The target is a response regulator from Sphingomonadales.

Target sequence: MTRVFIVEDEFLIAMEMESVVRDLGHECVGTADDLETALSRASAEIDVALVDVNLADGATGPVVGARLAQEFGAEVIFVTANPAQLGDGVDGALGAVEKPVSLTILKDVLNYLMAVRRGENPSPPEQLRLFDQS

Starting nanobody, numbered sequentially along the chain: EVQLVESGGGLVQAGGSLRLSCAASGFTFSDAISDWYRQAPGKQRVVVASIMEDGSTNYSNSVKGRFTISRDNAKNTVYLQMNSLKPEDTAVYYCAALVLPEETNRLKLYWGQGTQVTVSS

The predicted pose of the binder on its target:
């Protein structure tokens, strides 16, 4: 069971993501719609964070993602219509998926993250752009 | 090398004002999201104000109407004007910026060392 934190300012999108997380047998430990709320609700119990770049307070998602990875140890995936805003990546974050995100893609991404956390060497889904270039 | 250096902290009486400065080297603030954070004793570091690349700003509810974040591109400096200070504003204040350095093309969050603000009652 993976504990997932969702940072998304569109209510229906956040609900849909939360529903997918639960359908996969994972736990949604919280949601947030801006930088201040994300940081106030964050905790060390977060395993994975799904973070949109554009939030209710502007394009603060990359700051949220960097803080969650560096200070809370979360595996951060950006879910965004604007992947160009991330350059080649955000330091500490794992990768990005471009919106619109189907139910199947989100399932594939979460299943990939579970396998990586178990120490397996899975193939990443095509829709997931990993930031690290080893 | 990216560096952020805060200044302007100090001791002030309640109701007073202070202006914090954050001077940057190694990047241009107009290309970065910049924030002021504060950390009170025994508490987590929380955001108080943000300024976007396009100049738009956001504030936490606890400081809205009292604090103003601004940027001077000619001096490559971000400011936090703090008015109507209260004892609960006592904290170490940190400047941070999300920067895309030329060397890596990867966004990285950089921090200053902090400046102490103490508001006496």
């Amino acid at each position: 069971m993976t504990r997932v934190f969702i940072v998304e300012d569109e209510f229906l999108i956040a609900m849909e993501m939360e529903s997918v997380v639960r359908d996969l047998g994972h736990e949604c430990v919280g949601t947030a719609d801006d930088l201040e709320t994300a940081l106030s609700r964050a905790s060390a119990e977060i395993d994975v964070a799904l973070v949109d770049v554009n939030l209710a307070d502007g394009a603060t998602g990359p700051v949220v993602g960097a803080r969650l990875a560096q200070e809370f140890g979360a595996e951060v995936i950006f879910v965004t219509a604007n992947p160009a805003q991330l350059g080649d990546g955000v330091d500490g974050a794992l990768g990005a998926v471009e919106k619109p995100v189907s139910l199947t893609i989100l399932k594939d991404v979460l299943n990939y993250l579970m396998a990586v956390r178990r120490g397996e060497n899975p193939s990443p889904p095509e829709q997931l752009r990993l930031f690290d270039q080893s | 090398e990216v560096q952020l250096v805060e200044s302007g902290g100090g001791l002030v009486q309640a109701g007073g004002s202070l202006r914090l400065s954050c001077a940057a080297s190694g990047f241009t603030f107009s290309d970065a999201i910049s924030d002021w954070y504060r950390q009170a004793p025994g508490k987590q570091r929380v955001v108080v104000a943000s300024i976007m690349e396009d100049g738009s700003t956001n504030y936490s509810n606890s400081v809205k109407g009292r604090f103003t974040i601004s940027r001077d591109n000619a001096k490559n400096t971000v400011y936090l004007q703090m008015n109507s200070l209260k004892p609960e504003d006592t904290a170490v204040y940190y400047c941070a910026a999300l920067v895309l350095p030329e060397e890596t093309n990867r966004l990285k969050l950089y921090w200053g060392q902090g400046t102490q603000v103490t508001v006496s009652s």

All structures and binding effects described here are predictions, and none of the nanobodies has been made or assayed.

## Mutant 1: Glu102 to Arg

Glu102, in the binder's CDR3, has no stable contact with the target. Changing it to Arg leaves predicted affinity about the same. Arg102 also finds no partner, which may explain why the charge reversal is tolerated, although binder Ser60 now touches target Glu36. The starting nanobody remains the working design.

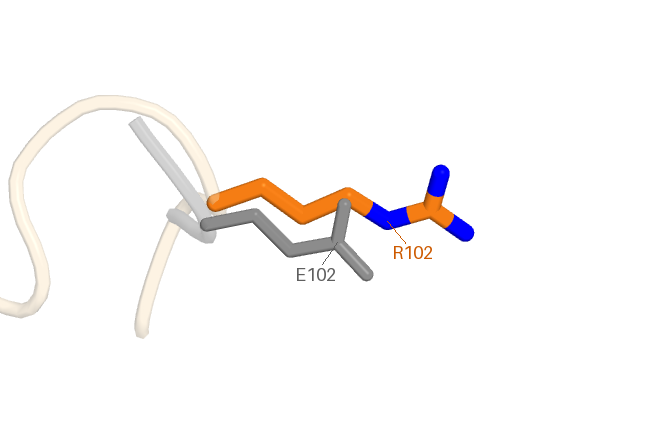
Glu102 to Arg, with no target residue near enough to draw; close-ups show old side chains in gray, new ones in orange and target residues in blue. Dashes in these pictures mark polar contacts in a single prediction; the text counts only contacts that most of the models share.

## Mutant 2: Asn105 to Arg

CDR3 Asn105 lies against target Asp88, hydrogen-bonding to it through both backbone and side chain. The Arg mutant performs much like the working design in silico and is not kept. The backbone bond survives while a salt bridge replaces the side-chain bond, apparently an even exchange.

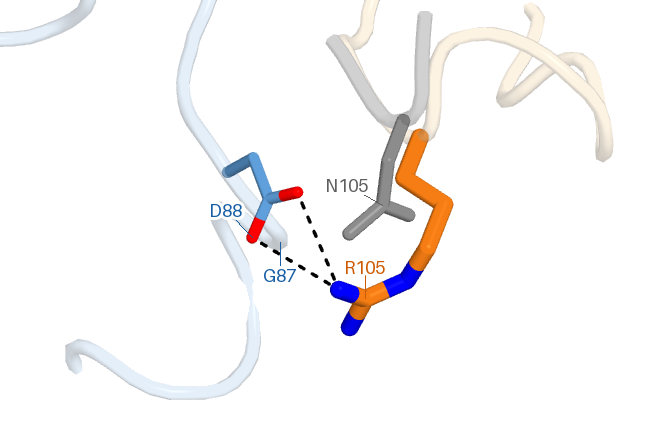
Asn105 to Arg, beside target Gly87 and Asp88.

## Mutant 3: Ile33 to Gln

Ile33 in CDR1 only grazes target Ala59 and Val63. With Gln in its place, predicted affinity rises, and the mutant becomes the working design. Gln33 rests against target Thr60 and Val63, probably because its longer, polar side chain better reaches and matches this partly polar surface.

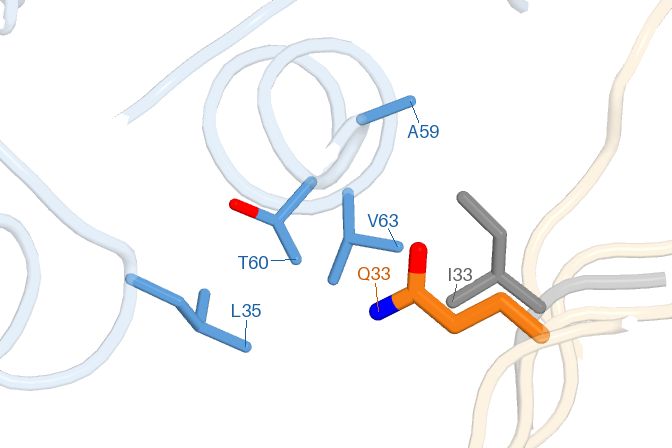
Ile33 to Gln, with target Leu35, Ala59, Thr60 and Val63.

## Mutant 4: Thr104 to Ser, Asn105 to Arg

These CDR3 substitutions alter Thr104, which has no lasting target contact, and Asn105, the partner of target Asp88. Predicted affinity hardly moves, so neither is retained. Arg105 forms a salt bridge to Asp88 but loses the backbone bond, while binder Arg106 gains contact with target Gly89 and Gln133. The gains and losses may cancel.

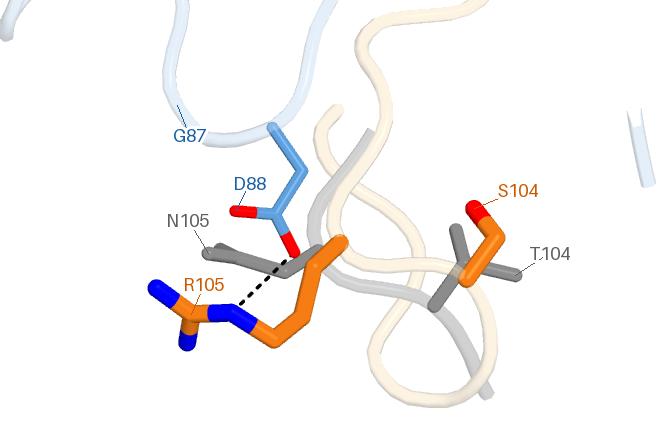
Thr104 to Ser and Asn105 to Arg, near target Gly87 and Asp88.

## Mutant 5: Asn105 to His

Asn105, still hydrogen-bonded to target Asp88, now becomes His. The mutant is expected to bind about as well as the working design, which stays unchanged. His105 preserves the packing and backbone bond, suggesting that the lost side-chain bond contributes little.

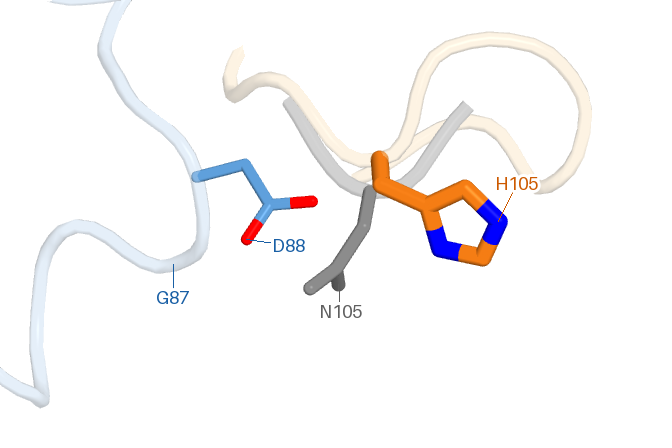
Asn105 to His, next to target Gly87 and Asp88.

## Mutant 6: Gln33 to Asn

Gln33, which contacts target Thr60 and Val63, is shortened to Asn. Predicted affinity falls, and Gln is retained. The mutant cannot be placed reliably on the target, so its contacts are unknown. Since both residues carry an amide, reach may be what matters.

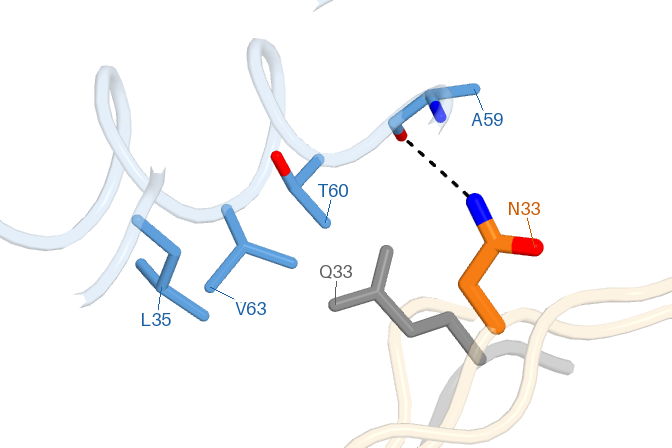
Gln33 to Asn, with target Leu35, Ala59, Thr60 and Val63.

## Mutant 7: Met52 to Leu, Leu107 to Trp

Met52 in CDR2 touches target Thr60, while Leu107 in CDR3 lies against target Leu86 and Val90 and pairs its backbone with Gly89 and Asp91. With Leu and Trp at these respective positions, the nanobody is expected to be a stronger binder and becomes the working design. Leu52 contacts target Gly58. Trp107 keeps the earlier contacts and adds a hydrogen bond to the backbone of target Gln85. An indole plausibly suits this site by combining a broad nonpolar face with a hydrogen-bond donor, but the two substitutions' effects cannot be separated.

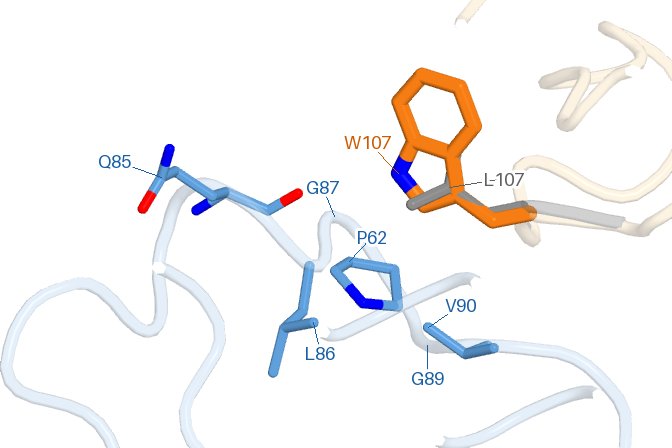
Leu107 to Trp, among target residues including Gln85, Leu86, Gly89 and Val90.

## Mutant 8: Glu102 to Pro

Glu102, still without a regular target partner, is replaced by Pro. This mutant outperforms the working design in silico and succeeds it. Pro102 makes no stable contact either. Because Arg also removed the negative charge without benefit, proline's restriction of the CDR3 backbone is a likelier explanation than charge.

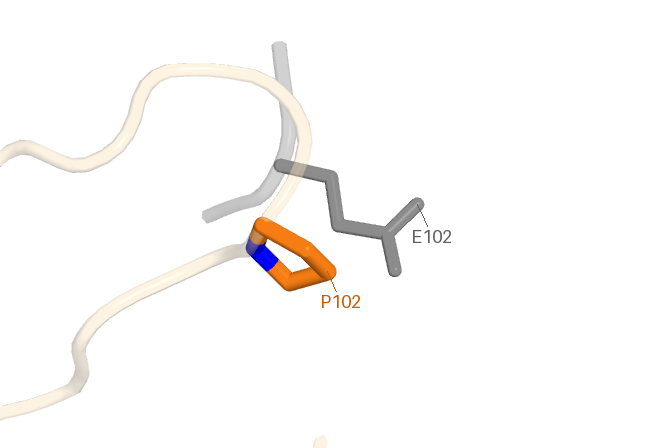
Glu102 to Pro, with no target residue within drawing distance.

## Mutant 9: Asn58 to Arg, Asn105 to Gly

Asn58 in CDR2 touches target Asp57 and hydrogen-bonds to its backbone, and Asn105 does likewise with target Asp88. When they become Arg and Gly, respectively, predicted affinity falls sharply, and both substitutions are discarded. No dependable binding arrangement emerges. Arg may fit poorly where a short amide met the backbone, or Gly may loosen CDR3.

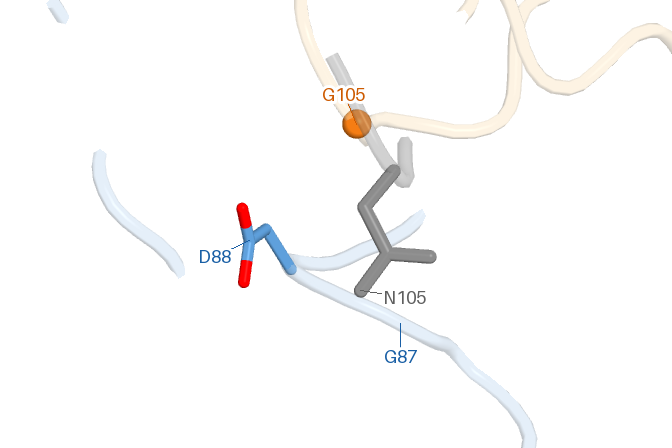
Asn105 to Gly, beside target Gly87 and Asp88.

## Mutant 10: Val99 to Phe

CDR3 Val99 makes no persistent contact with the target. The Phe mutant is expected to be a weaker binder and is set aside. Phe99 has no steady partner either, so contacts do not explain the loss, though the bulky ring might disturb the loop.

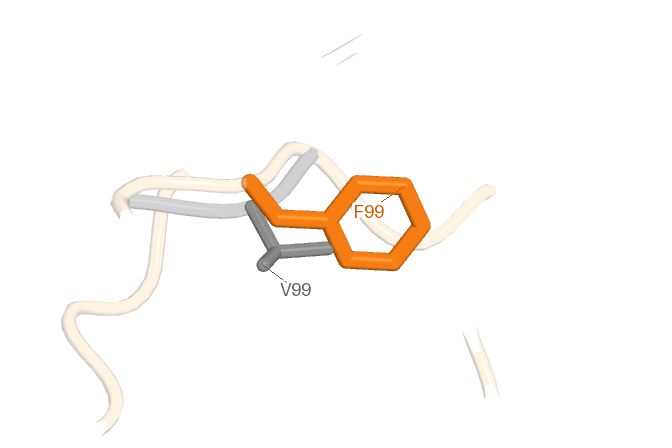
Val99 to Phe, with no target residue close enough to show.

## Mutant 11: Glu53 to Ile, Asn105 to Arg

Ile replaces CDR2 Glu53, which lacks a stable target contact, and Arg replaces Asn105 beside target Asp88. Predicted affinity is higher, and both enter the working design. Arg105 keeps the backbone bond and adds a salt bridge to Asp88, Ile53 stays unengaged, and binder Tyr37 loses contact with target Arg67. The more positive net charge may suit this acidic site. However, Arg105 brought no gain earlier and Ile53 is not examined alone, so neither can take the credit.

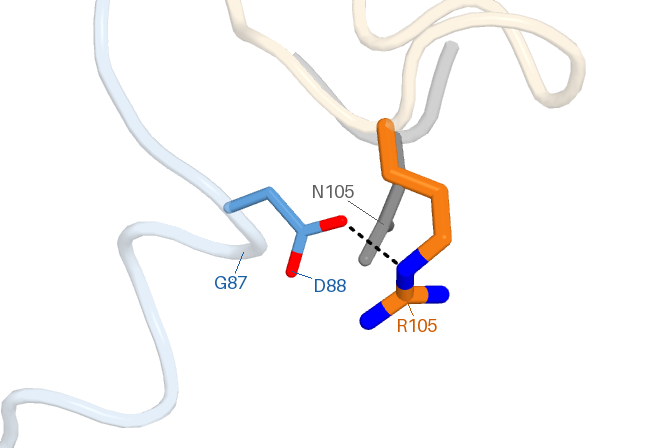
Asn105 to Arg, with target Gly87 and Asp88.

## Mutant 12: Asp35 to Met, Leu98 to Ile

Binder Asp35, in CDR1, brushes target Leu35 and Val63, while CDR3 Leu98 sits against target Pro62 and Val63. Changed to Met and Ile, respectively, they yield a mutant that greatly underperforms in silico and is dropped. Its position on the target is uncertain. The longer Met or the β-branched Ile could upset packing around target Val63.

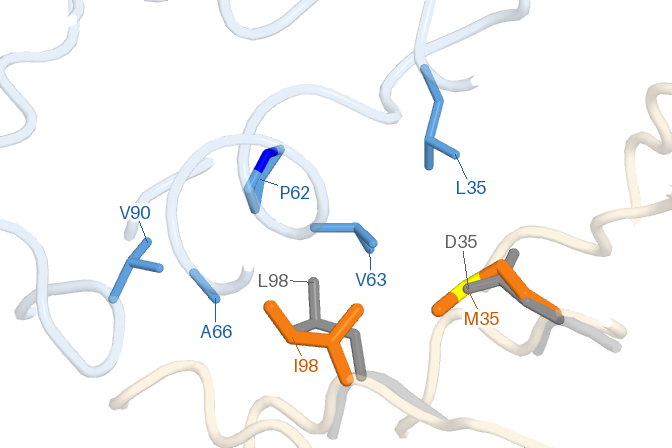
Asp35 to Met and Leu98 to Ile, facing target Leu35, Pro62, Val63, Ala66 and Val90.

## Mutant 13: Arg106 to His, Leu109 to Met

In CDR3, Arg106 touches target Asp88 and bonds to the backbone of Asp132, and Leu109 rests on target Ala66 and Arg67. With His106 and Met109, predicted affinity is lower, so the working design stands. His106 contacts target Asp88, Gly89 and Asp132, bonding to both aspartate backbones. Met109 shifts to target Val63, and binder Tyr37 gains a hydrogen bond to Arg67. Losing either the positive charge or leucine's fit against the helix may outweigh these additions.

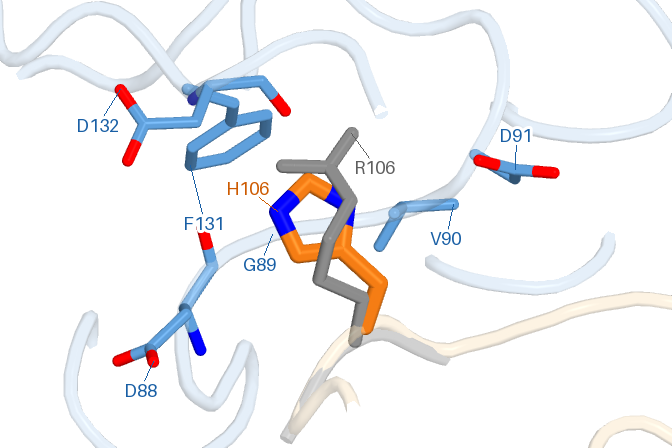
Arg106 to His, near target residues including Asp88, Gly89, Asp91 and Asp132.

## Mutant 14: Arg106 to Met, Leu109 to Lys

Met now replaces Arg106 beside target Asp88 and Asp132, and Lys replaces Leu109 against target Ala66 and Arg67. The result is expected to be a much weaker binder and is not carried forward. The modelled complex is too uncertain to assign contacts. Plausible causes are the removal of a positive charge near aspartates and the introduction of one near Arg67.

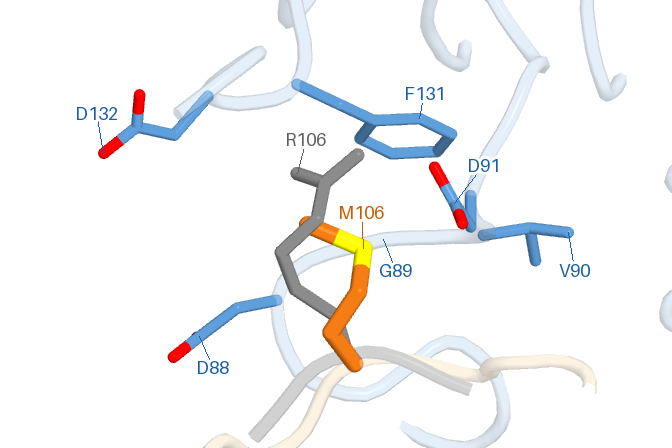
Arg106 to Met, with target residues including Asp88, Asp91 and Asp132.

## Mutant 15: Leu52 to Asp

Leu52 at this stage covers target Gly58 and Thr60. On substitution with Asp, predicted affinity falls steeply, so Leu stays. Asp52 only skims target Gly58 and Ala59. Binder Gln33 loses target Thr60 and binder Asn58 loses its bond to target Asp57, although binder Leu109 gains target Val63. A short carboxylate probably sacrifices nonpolar packing and may be repelled by Asp57.

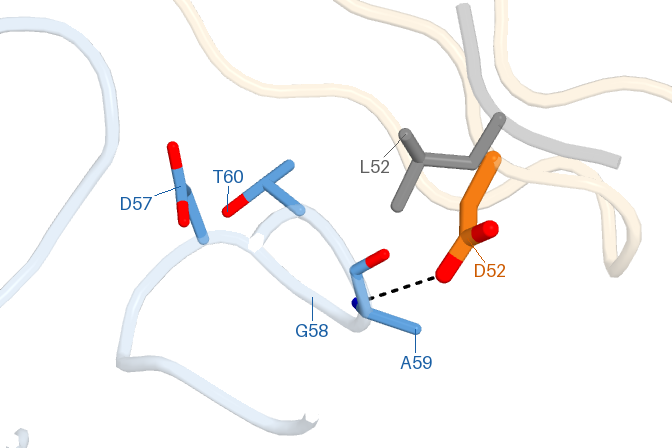
Leu52 to Asp, opposite target Asp57, Gly58, Ala59 and Thr60.

## Mutant 16: Phe29 to Val

Phe29 in CDR1 has no sustained target contact. Predicted affinity rises when it becomes Val, and the substitution is kept. Val29 does not engage the target either, but framework Tyr37 now touches target Leu39 and hydrogen-bonds to Arg67, while binder Gln33 loses target Thr60. The effect is presumably indirect, perhaps a shift in how the nanobody sits.

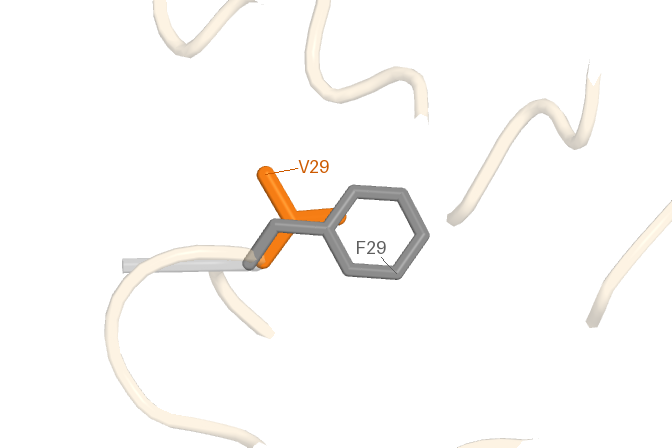
Phe29 to Val, with no target residue near enough to appear.

## The final design and the target's preferences

Mutant 16 is the best design overall, with a predicted affinity far higher than that of the starting nanobody. It carries Val29, Gln33, Leu52, Ile53, Pro102, Arg105 and Trp107.

Final sequence: EVQLVESGGGLVQAGGSLRLSCAASGFTVSDAQSDWYRQAPGKQRVVVASILIDGSTNYSNSVKGRFTISRDNAKNTVYLQMNSLKPEDTAVYYCAALVLPPETRRWKLYWGQGTQVTVSS

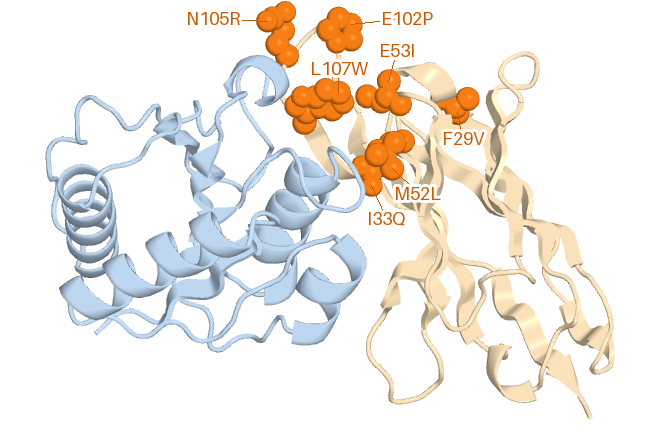
The final complex, with the target in pale blue, the binder in pale orange and side chains that differ from the start as orange spheres.

The predictions favor a CDR3 whose backbone pairs with the target's acidic loop at Asp88, Gly89 and Asp91. Binder Trp107 supplies a large nonpolar side chain for target Leu86 and Val90, while binder Arg106 and Lys108 meet target Asp91, the former through a salt bridge. Position 105 accepts Asn, His or Arg. Binder Leu98 and Leu109 cover the target helix from Pro62 to Arg67.

Outside CDR3, the predictions favor the reach of Gln at 33, a nonpolar residue at 52 and retention of Asn58 against the backbone of target Asp57. The framework also contributes, although no mutant probes it: Tyr37 and Trp111 meet target Arg67, Arg45 pairs with target Glu71, and Val47 lies on target Leu35 and Glu36. Away from direct contact, Val29 and Pro102 are preferred.

The predictions disfavor Asn33, Phe99 and especially Asp52 in the binder. They also argue against Arg58 with Gly105, Met35 with Ile98, His106 with Met109, and Met106 with Lys109, although the responsible member of each pair remains unresolved.